Nanobody design against a SWIM-type domain-containing protein

This site on the SWIM-type domain-containing protein mixed aromatic and aliphatic side chains with acidic residues and exposed backbone. A binder had to cover the nonpolar surface while finding hydrogen-bond partners for the polar groups it buried. All structures and outcomes described here were computed predictions, and none was measured.

Target sequence: MQGSNEQLKRICDKIRRDKGLGRGTTAKLSALFGDRATRALEAVRRRKVKKYVYQPSGRERWVVVGRSREYMVLPDAEYCTCEDFYFQVVNGVVPHCYHILAQKIAEALKGYDLIREDDSMYEFLSKEW

Starting nanobody: QVQLVESGGGSVQAGGSLRLSCAASGSTSNILLLGWFRQAPGKEREGVAALNLLSGTIYYANSVKGRFTVSLDNAKNTVYLQMNSLKPEDTALYYCAAYSLVTTSSGRRVTKTYWGQGTQVTVSA

Predicted starting complex, target first:
């Protein structure tokens, strides 16, 4: 499990260098993360990953849009507000939920929608992040 | 450094109620999730219920929905698990867990899960 985090970092670095997803890179993601990689890649392809930038503070928030709701991702903390995160990731069963994978892949590909908002729209959730 | 102290475990007959407490101390301002897991003999540890401190969302395992309730006392940094309509299948060692952001000596921020020692819940038929 810990080794998969290092490999994910290397995969994302390669995506940044190549500015794209090669067949070999997609295969590595699927081998490491199984169905969660498939779901993450689909989410990125369908533009489900959003980056909010709040002005004038410059604060950022990452969101992955799911079927019925939106999920916040804190990439530096490798954290997600989804149930899979709590029940599987915190419990050490899997290294990441698909939302975290999607955010990391989208960030590396620049495959996300950038949304600018006023600071007055920034929610109550994070104080000193 | 986060320390977690569980209390409130014990024995009860089926249909009864218990309230578990988990007091968090230390570097609690960086806790992102605080909640409960359980492990019955011969079974793998499973998530029960938790509070997401960033979103306010509460997670429940399907097996406990409608019977268990999570609540938080912010002033005491204490999360509670109210367990009603208890069944023999709820018998387990209940662990408090905190998922926290910590800063290493190099200034890097990483995540860590802290676990309590557990409190036993036994539900007799």
């Amino acid at each position: 499990m810990q080794g998969s985090n290092e490999q994910l970092k290397r995969i994302c670095d390669k995506i940044r260098r190549d500015k794209g997803l090669g067949r070999g890179t997609t295969a590595k993601l699927s081998a490491l993360f199984g169905d969660r990689a498939t779901r993450a890649l689909e989410a990125v392809r369908r533009r489900k990953v959003k980056k909010y930038v709040y002005q004038p503070s410059g604060r950022e928030r990452w969101v992955v849009v799911g079927r019925s709701r939106e999920y916040m991702v804190l990439p530096d903390a490798e954290y997600c507000t989804c149930e899979d995160f709590y029940f599987q990731v915190v419990n050490g069963v899997v290294p990441h939920c698909y939302h975290i994978l999607a955010q990391k892949i989208a960030e590396a590909l620049k495959g996300y929608d950038l949304i600018r908002e006023d600071d007055s729209m920034y929610e109550f959730l994070s104080k000193e992040w | 450094q986060v320390q977690l102290v569980e209390s409130g475990g014990g024995s009860v007959q089926a249909g009864g109620s218990l309230r578990l407490s988990c007091a968090a101390s230390g570097s609690t301002s960086n806790i992102l999730l605080l909640g409960w897991f359980r492990q019955a003999p011969g079974k793998e540890r499973e998530g029960v219920a938790a509070l997401n401190l960033l979103s306010g969302t509460i997670y429940y395992a399907n097996s406990v929905k409608g019977r268990f309730t999570v609540s938080l006392d912010n002033a005491k940094n204490t999360v509670y698990l109210q367990m009603n309509s208890l069944k023999p299948e709820d018998t387990a060692l209940y662990y408090c867990a905190a998922y926290s952001l910590v800063t290493t000596s190099s200034g890097r921020r990483v995540t860590k899960t802290y676990w309590g020692q557990g409190t036993q819940v036994t539900v007799s038929a």

Numbering ran sequentially along each chain, without an antibody scheme. In the starting design, the first running best, binder L32, L33, N52, L54 and Y99 surrounded Y79 on a target strand. Binder L33, F37, A50 and Y59 enclosed Y86 on a target helix, while framework R45 hydrogen-bonded to target N91.

1. L54K decreased predicted affinity. This CDR2 leucine had rested against target M72, L74, Y79 and L125, whereas lysine only grazed target W129. Binder L32 also lost its backbone hydrogen bond to target Y79, and binder Y59 left target C82. A charged tip probably suited this nonpolar patch poorly.

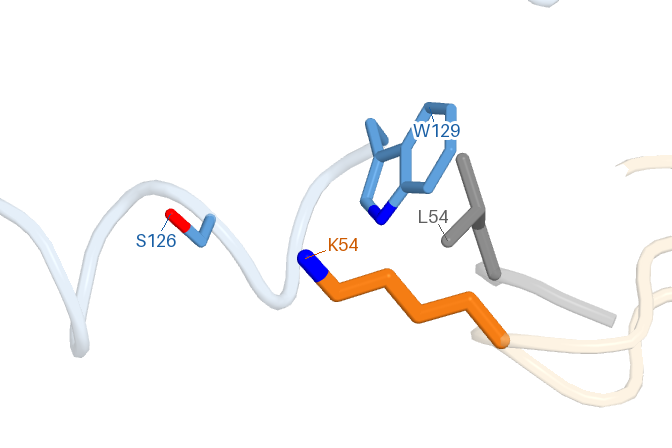
L54K near target S126 and W129, with the old binder laid onto the new pose, the old side chain gray, the new one orange and target residues blue. Dashes in these pictures mark polar contacts in a single prediction; only those that persist from model to model count as bonds in the text.

2. T113S came out behind in the prediction. The CDR3 threonine had brushed target V90, but serine, a methyl group smaller, held no steady contact. Binder T111 gained a hydrogen bond to the backbone of target A77, while binder Y99 lost its own and binder L101 stopped packing there. The threonine may have helped position the loop.

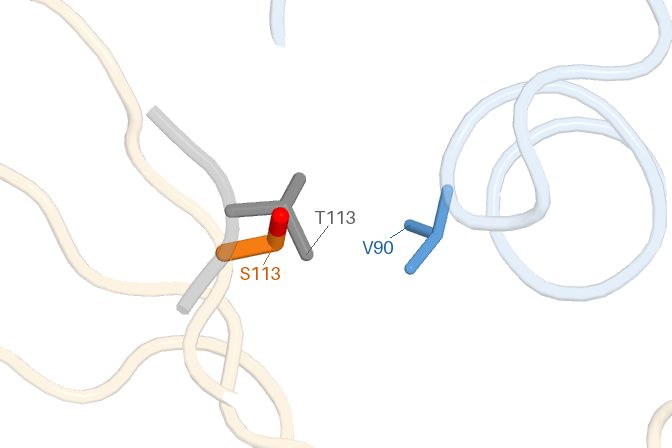
T113S beside target V90.

3. A50P/L101F fell far behind the running best in the prediction. Binder A50 in CDR2 had touched target Y86, and L101 in CDR3 had touched target A77, but the new design could not be placed reliably. Proline restricts the backbone and removes an amide hydrogen, a plausible cause, although this design did not separate the two replacements.

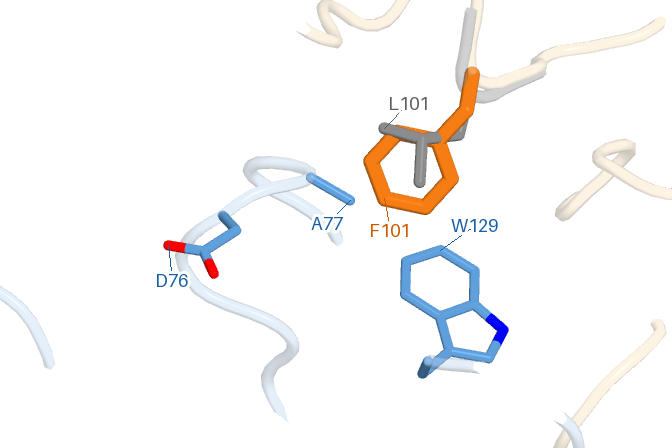
L101F laid onto the earlier design's pose, with target D76, A77 and W129.

4. L54W left predicted affinity essentially unchanged, and leucine stayed. Tryptophan kept the contacts with target M72, L74 and Y79 and exchanged L125 for T81 and W129, while binder Y59 lost target C82. The patch apparently accepted a larger hydrophobic group without rewarding it.

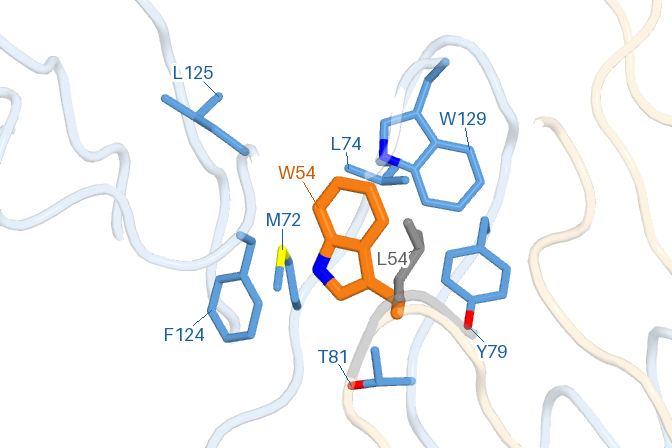
L54W among target M72, L74, Y79, T81, L125 and W129.

5. With A50W/T113M, predicted affinity decreased sharply. The binder's alanine had sat against target Y86 and its threonine at the edge of target V90; afterwards, no dependable complex emerged. An indole may have been too large for the space beside Y86, though the methionine could also have contributed.

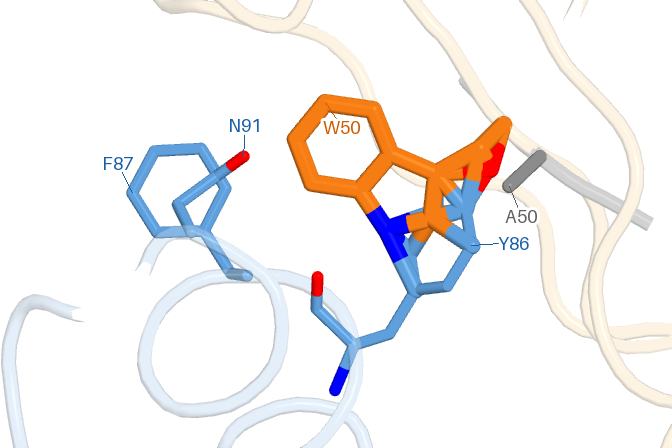
A50W with target Y86, F87 and N91.

6. Y59W/R109L came out far behind in the prediction, with an uncertain binding geometry. Y59 in CDR2 had hydrogen-bonded to the backbone of target T81 and lain against target C82, E83, Y86 and F87, whereas R109 in CDR3 had no lasting contact. Trading the phenol for a bulkier ring without a hydroxyl seemed the likelier cause, but was not tested alone.

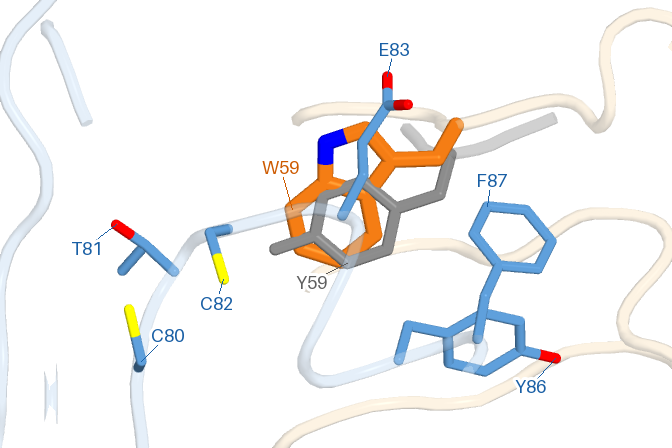
Y59W with target T81, C82, E83, Y86 and F87.

7. L32F produced a large decrease in predicted affinity. The CDR1 leucine had both packed against target Y79 and hydrogen-bonded to it through its own backbone. With phenylalanine the binder had no trustworthy placement, perhaps because the rigid ring could not fit while preserving that arrangement.

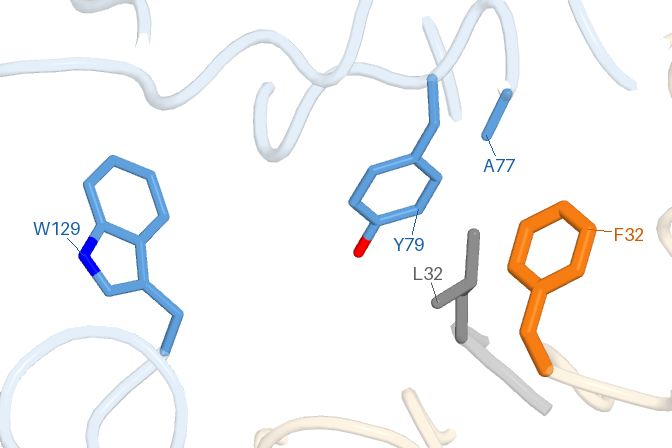
L32F near target A77, Y79 and W129.

8. L32E also finished far behind in the prediction. No reliable interface replaced the leucine's contacts with target Y79. Burying a carboxylate beside that ring would probably have been costly, and the two replacements together suggested that binder position 32 depended on both shape and nonpolar character.

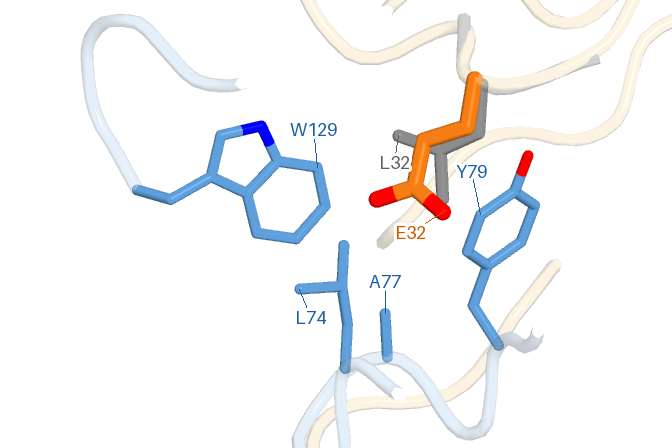
L32E laid onto the earlier design's pose, with target L74, A77, Y79 and W129.

9. L101F alone increased predicted affinity and became the running best. Like leucine, phenylalanine lay against target A77, and binder T111 gained a hydrogen bond to that residue's backbone. The ring may have seated CDR3 better, since the same bond had not sufficed in design 2. This result also implicated A50P, alone or in combination, in design 3.

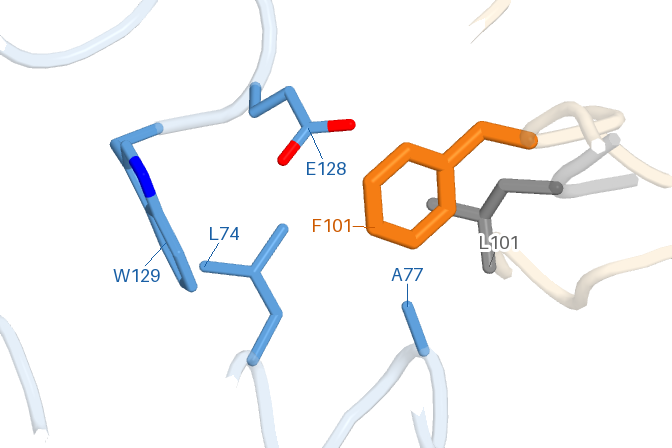
L101F with target L74, A77, E128 and W129.

10. N30G/N52S came out ahead in the prediction, and both replacements were carried forward. Position 30 in CDR1 had no steady contact before or after. In CDR2, serine preserved asparagine's hydrogen bond to target Y79 but gave up its contact with target T81. Binder T113 gained a hydrogen bond to the backbone of target V90, binder W115 met target N91, and binder L54 left target M72. A shorter polar side chain or a more flexible CDR1 may have let the binder settle, but neither was isolated.

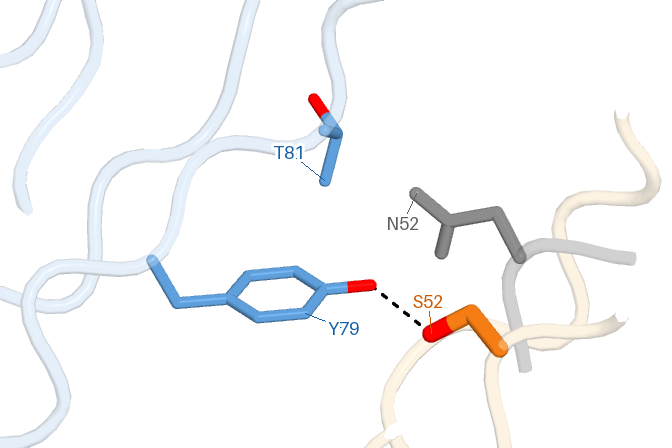
N52S beside target Y79 and T81.

11. L54R decreased predicted affinity steeply. Leucine had contacted target L74 and Y79. Arginine, in a different binding pose, formed a salt bridge with target E128 and a hydrogen bond to its backbone, while approaching the like charge of target R69. As with lysine, the nonpolar patch seemed to disfavor a cation, and the new ion pair did not compensate.

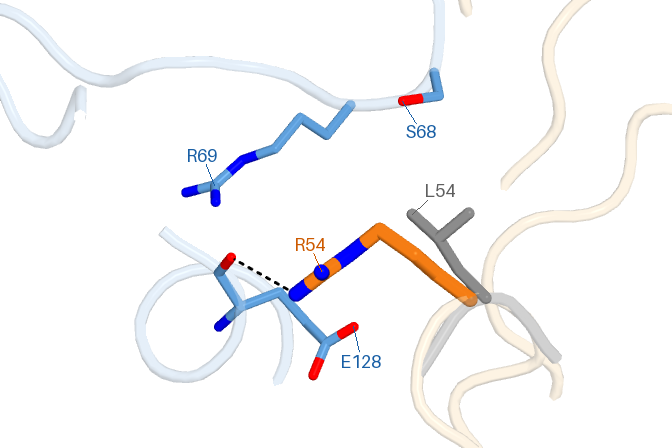
L54R with target S68, R69 and E128, the old binder laid onto the new pose.

12. Y99F trailed the running best in the prediction. The CDR3 ring still lay against target Y79 and F85, but lost contact with V90 and its hydrogen bonds to the backbone of target A77 and E78. Binder F101 also lost contact with target D76, and binder T113 its bond to target V90. The hydroxyl probably anchored the loop to the target's main chain.

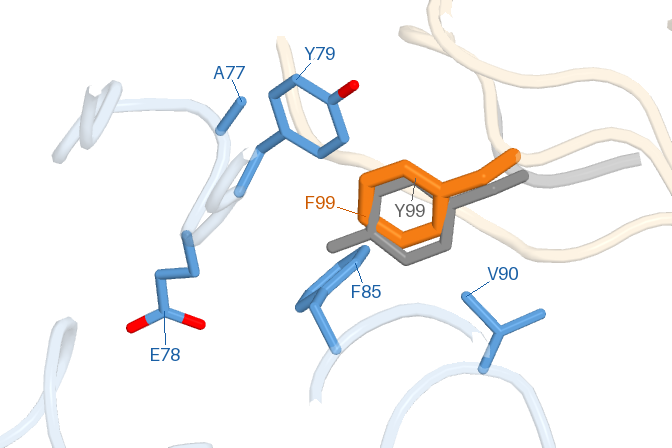
Y99F with target A77, E78, Y79, F85 and V90.

13. With S55D/G56D, predicted affinity increased, giving a new running best. In CDR2, S55 had only skimmed target Y79 and T81, whereas D55 packed against target T81 and F124; binder position 56 remained without a steady partner. Binder L32 gained contacts with target L74 and W129 and a backbone hydrogen bond to Y79. In exchange, binder Y99 and T113 lost their interactions with target V90, and binder W115 left target N91. Neither aspartate formed a salt bridge, so the contacts did not explain any role for charge or show which replacement mattered.

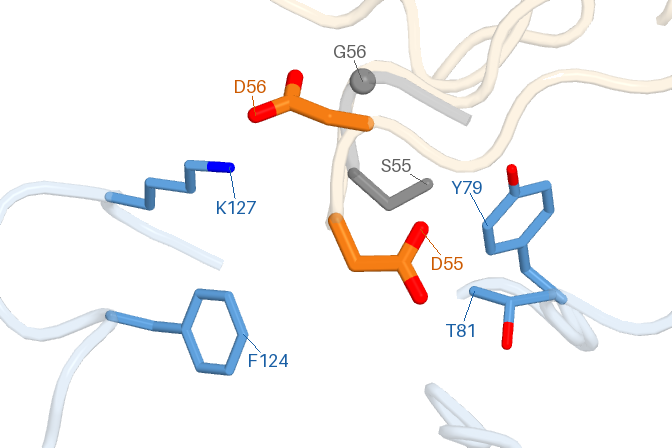
S55D/G56D near target Y79, T81, F124 and K127.

14. D55A/F101L came out behind in the prediction. Alanine lost target F124 and scarcely reached T81, while leucine kept target W129 but lost A77. Binder L32 lost target L74 and its hydrogen bond to Y79, and binder L54 traded target M72 for a main-chain hydrogen bond with target S126. Binder Y99 and W115 regained target V90 and N91, respectively. The decrease was consistent with design 9, though both smaller side chains may have contributed.

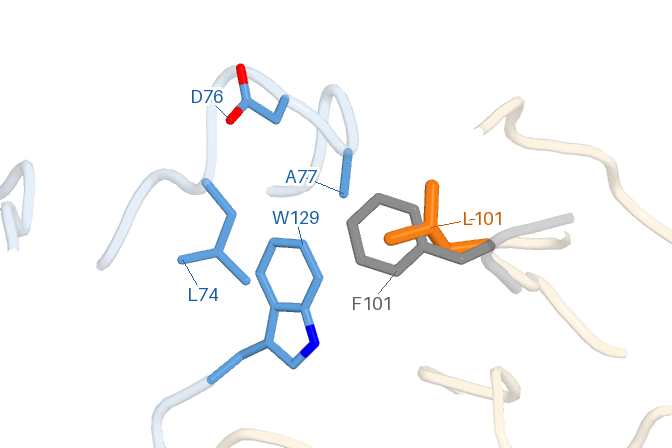
F101L with target L74, D76, A77 and W129.

15. I31G/L54F decreased predicted affinity. Position 31 in CDR1 grazed target W129 before and after. Phenylalanine kept target M72, Y79 and T81 and added L74, but lost W129 and leucine's backbone hydrogen bond to target K127. Binder L32 and L33 lost packing on target L74 and Y79, respectively, and binder W36 its backbone bond to target Y86, despite new contacts from binder S52, Y59 and W115. Since tryptophan had been tolerated at position 54, glycine may have loosened CDR1, but the effects were not separated.

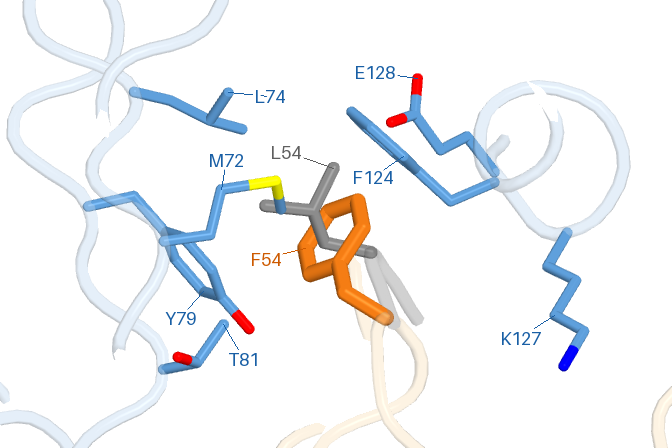
L54F among target M72, L74, Y79, T81 and K127.

The overall best was design 13, which carried N30G/N52S/S55D/G56D/L101F. It came out far ahead of the start in the prediction, with a confidently modelled interface.

Final nanobody: QVQLVESGGGSVQAGGSLRLSCAASGSTSGILLLGWFRQAPGKEREGVAALSLLDDTIYYANSVKGRFTVSLDNAKNTVYLQMNSLKPEDTALYYCAAYSFVTTSSGRRVTKTYWGQGTQVTVSA

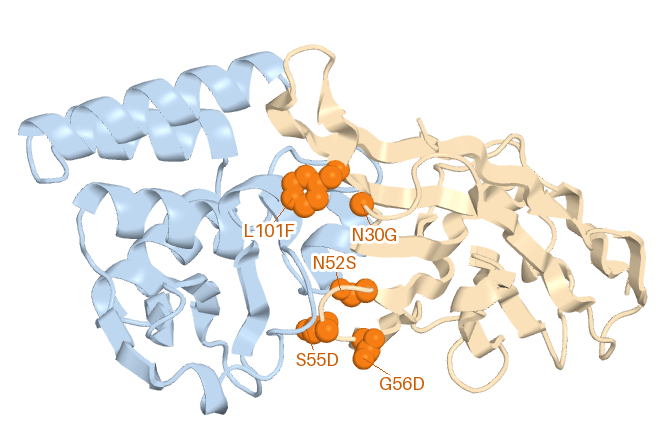
The whole final complex, with the target pale blue, the binder pale orange and side chains that differ from the start as orange spheres.

Overall, the predictions favored a binder that enclosed target Y79 and Y86 and hydrogen-bonded to the nearby backbone. Around target Y79, that meant leucine at binder position 32, a small hydrogen-bonding residue at 52 and a hydrophobic one at 54, where leucine sufficed. Binder tyrosines 59 and 99 supplied both ring packing and bonds to the target's main chain, and phenylalanine was preferred at 101, beside target A77. Around target Y86 and N91, the best design retained the binder's small A50 along with L33, F37 and R45, three residues that were never varied. Binder G30/S52 and D55/D56 were supported only as pairs.

The predictions disfavored positive charge at binder position 54, phenylalanine or glutamate at 32, removal of the hydroxyl at 99 and serine at 113. On the less direct evidence of paired replacements, they also argued against proline or tryptophan at 50 and tryptophan at 59.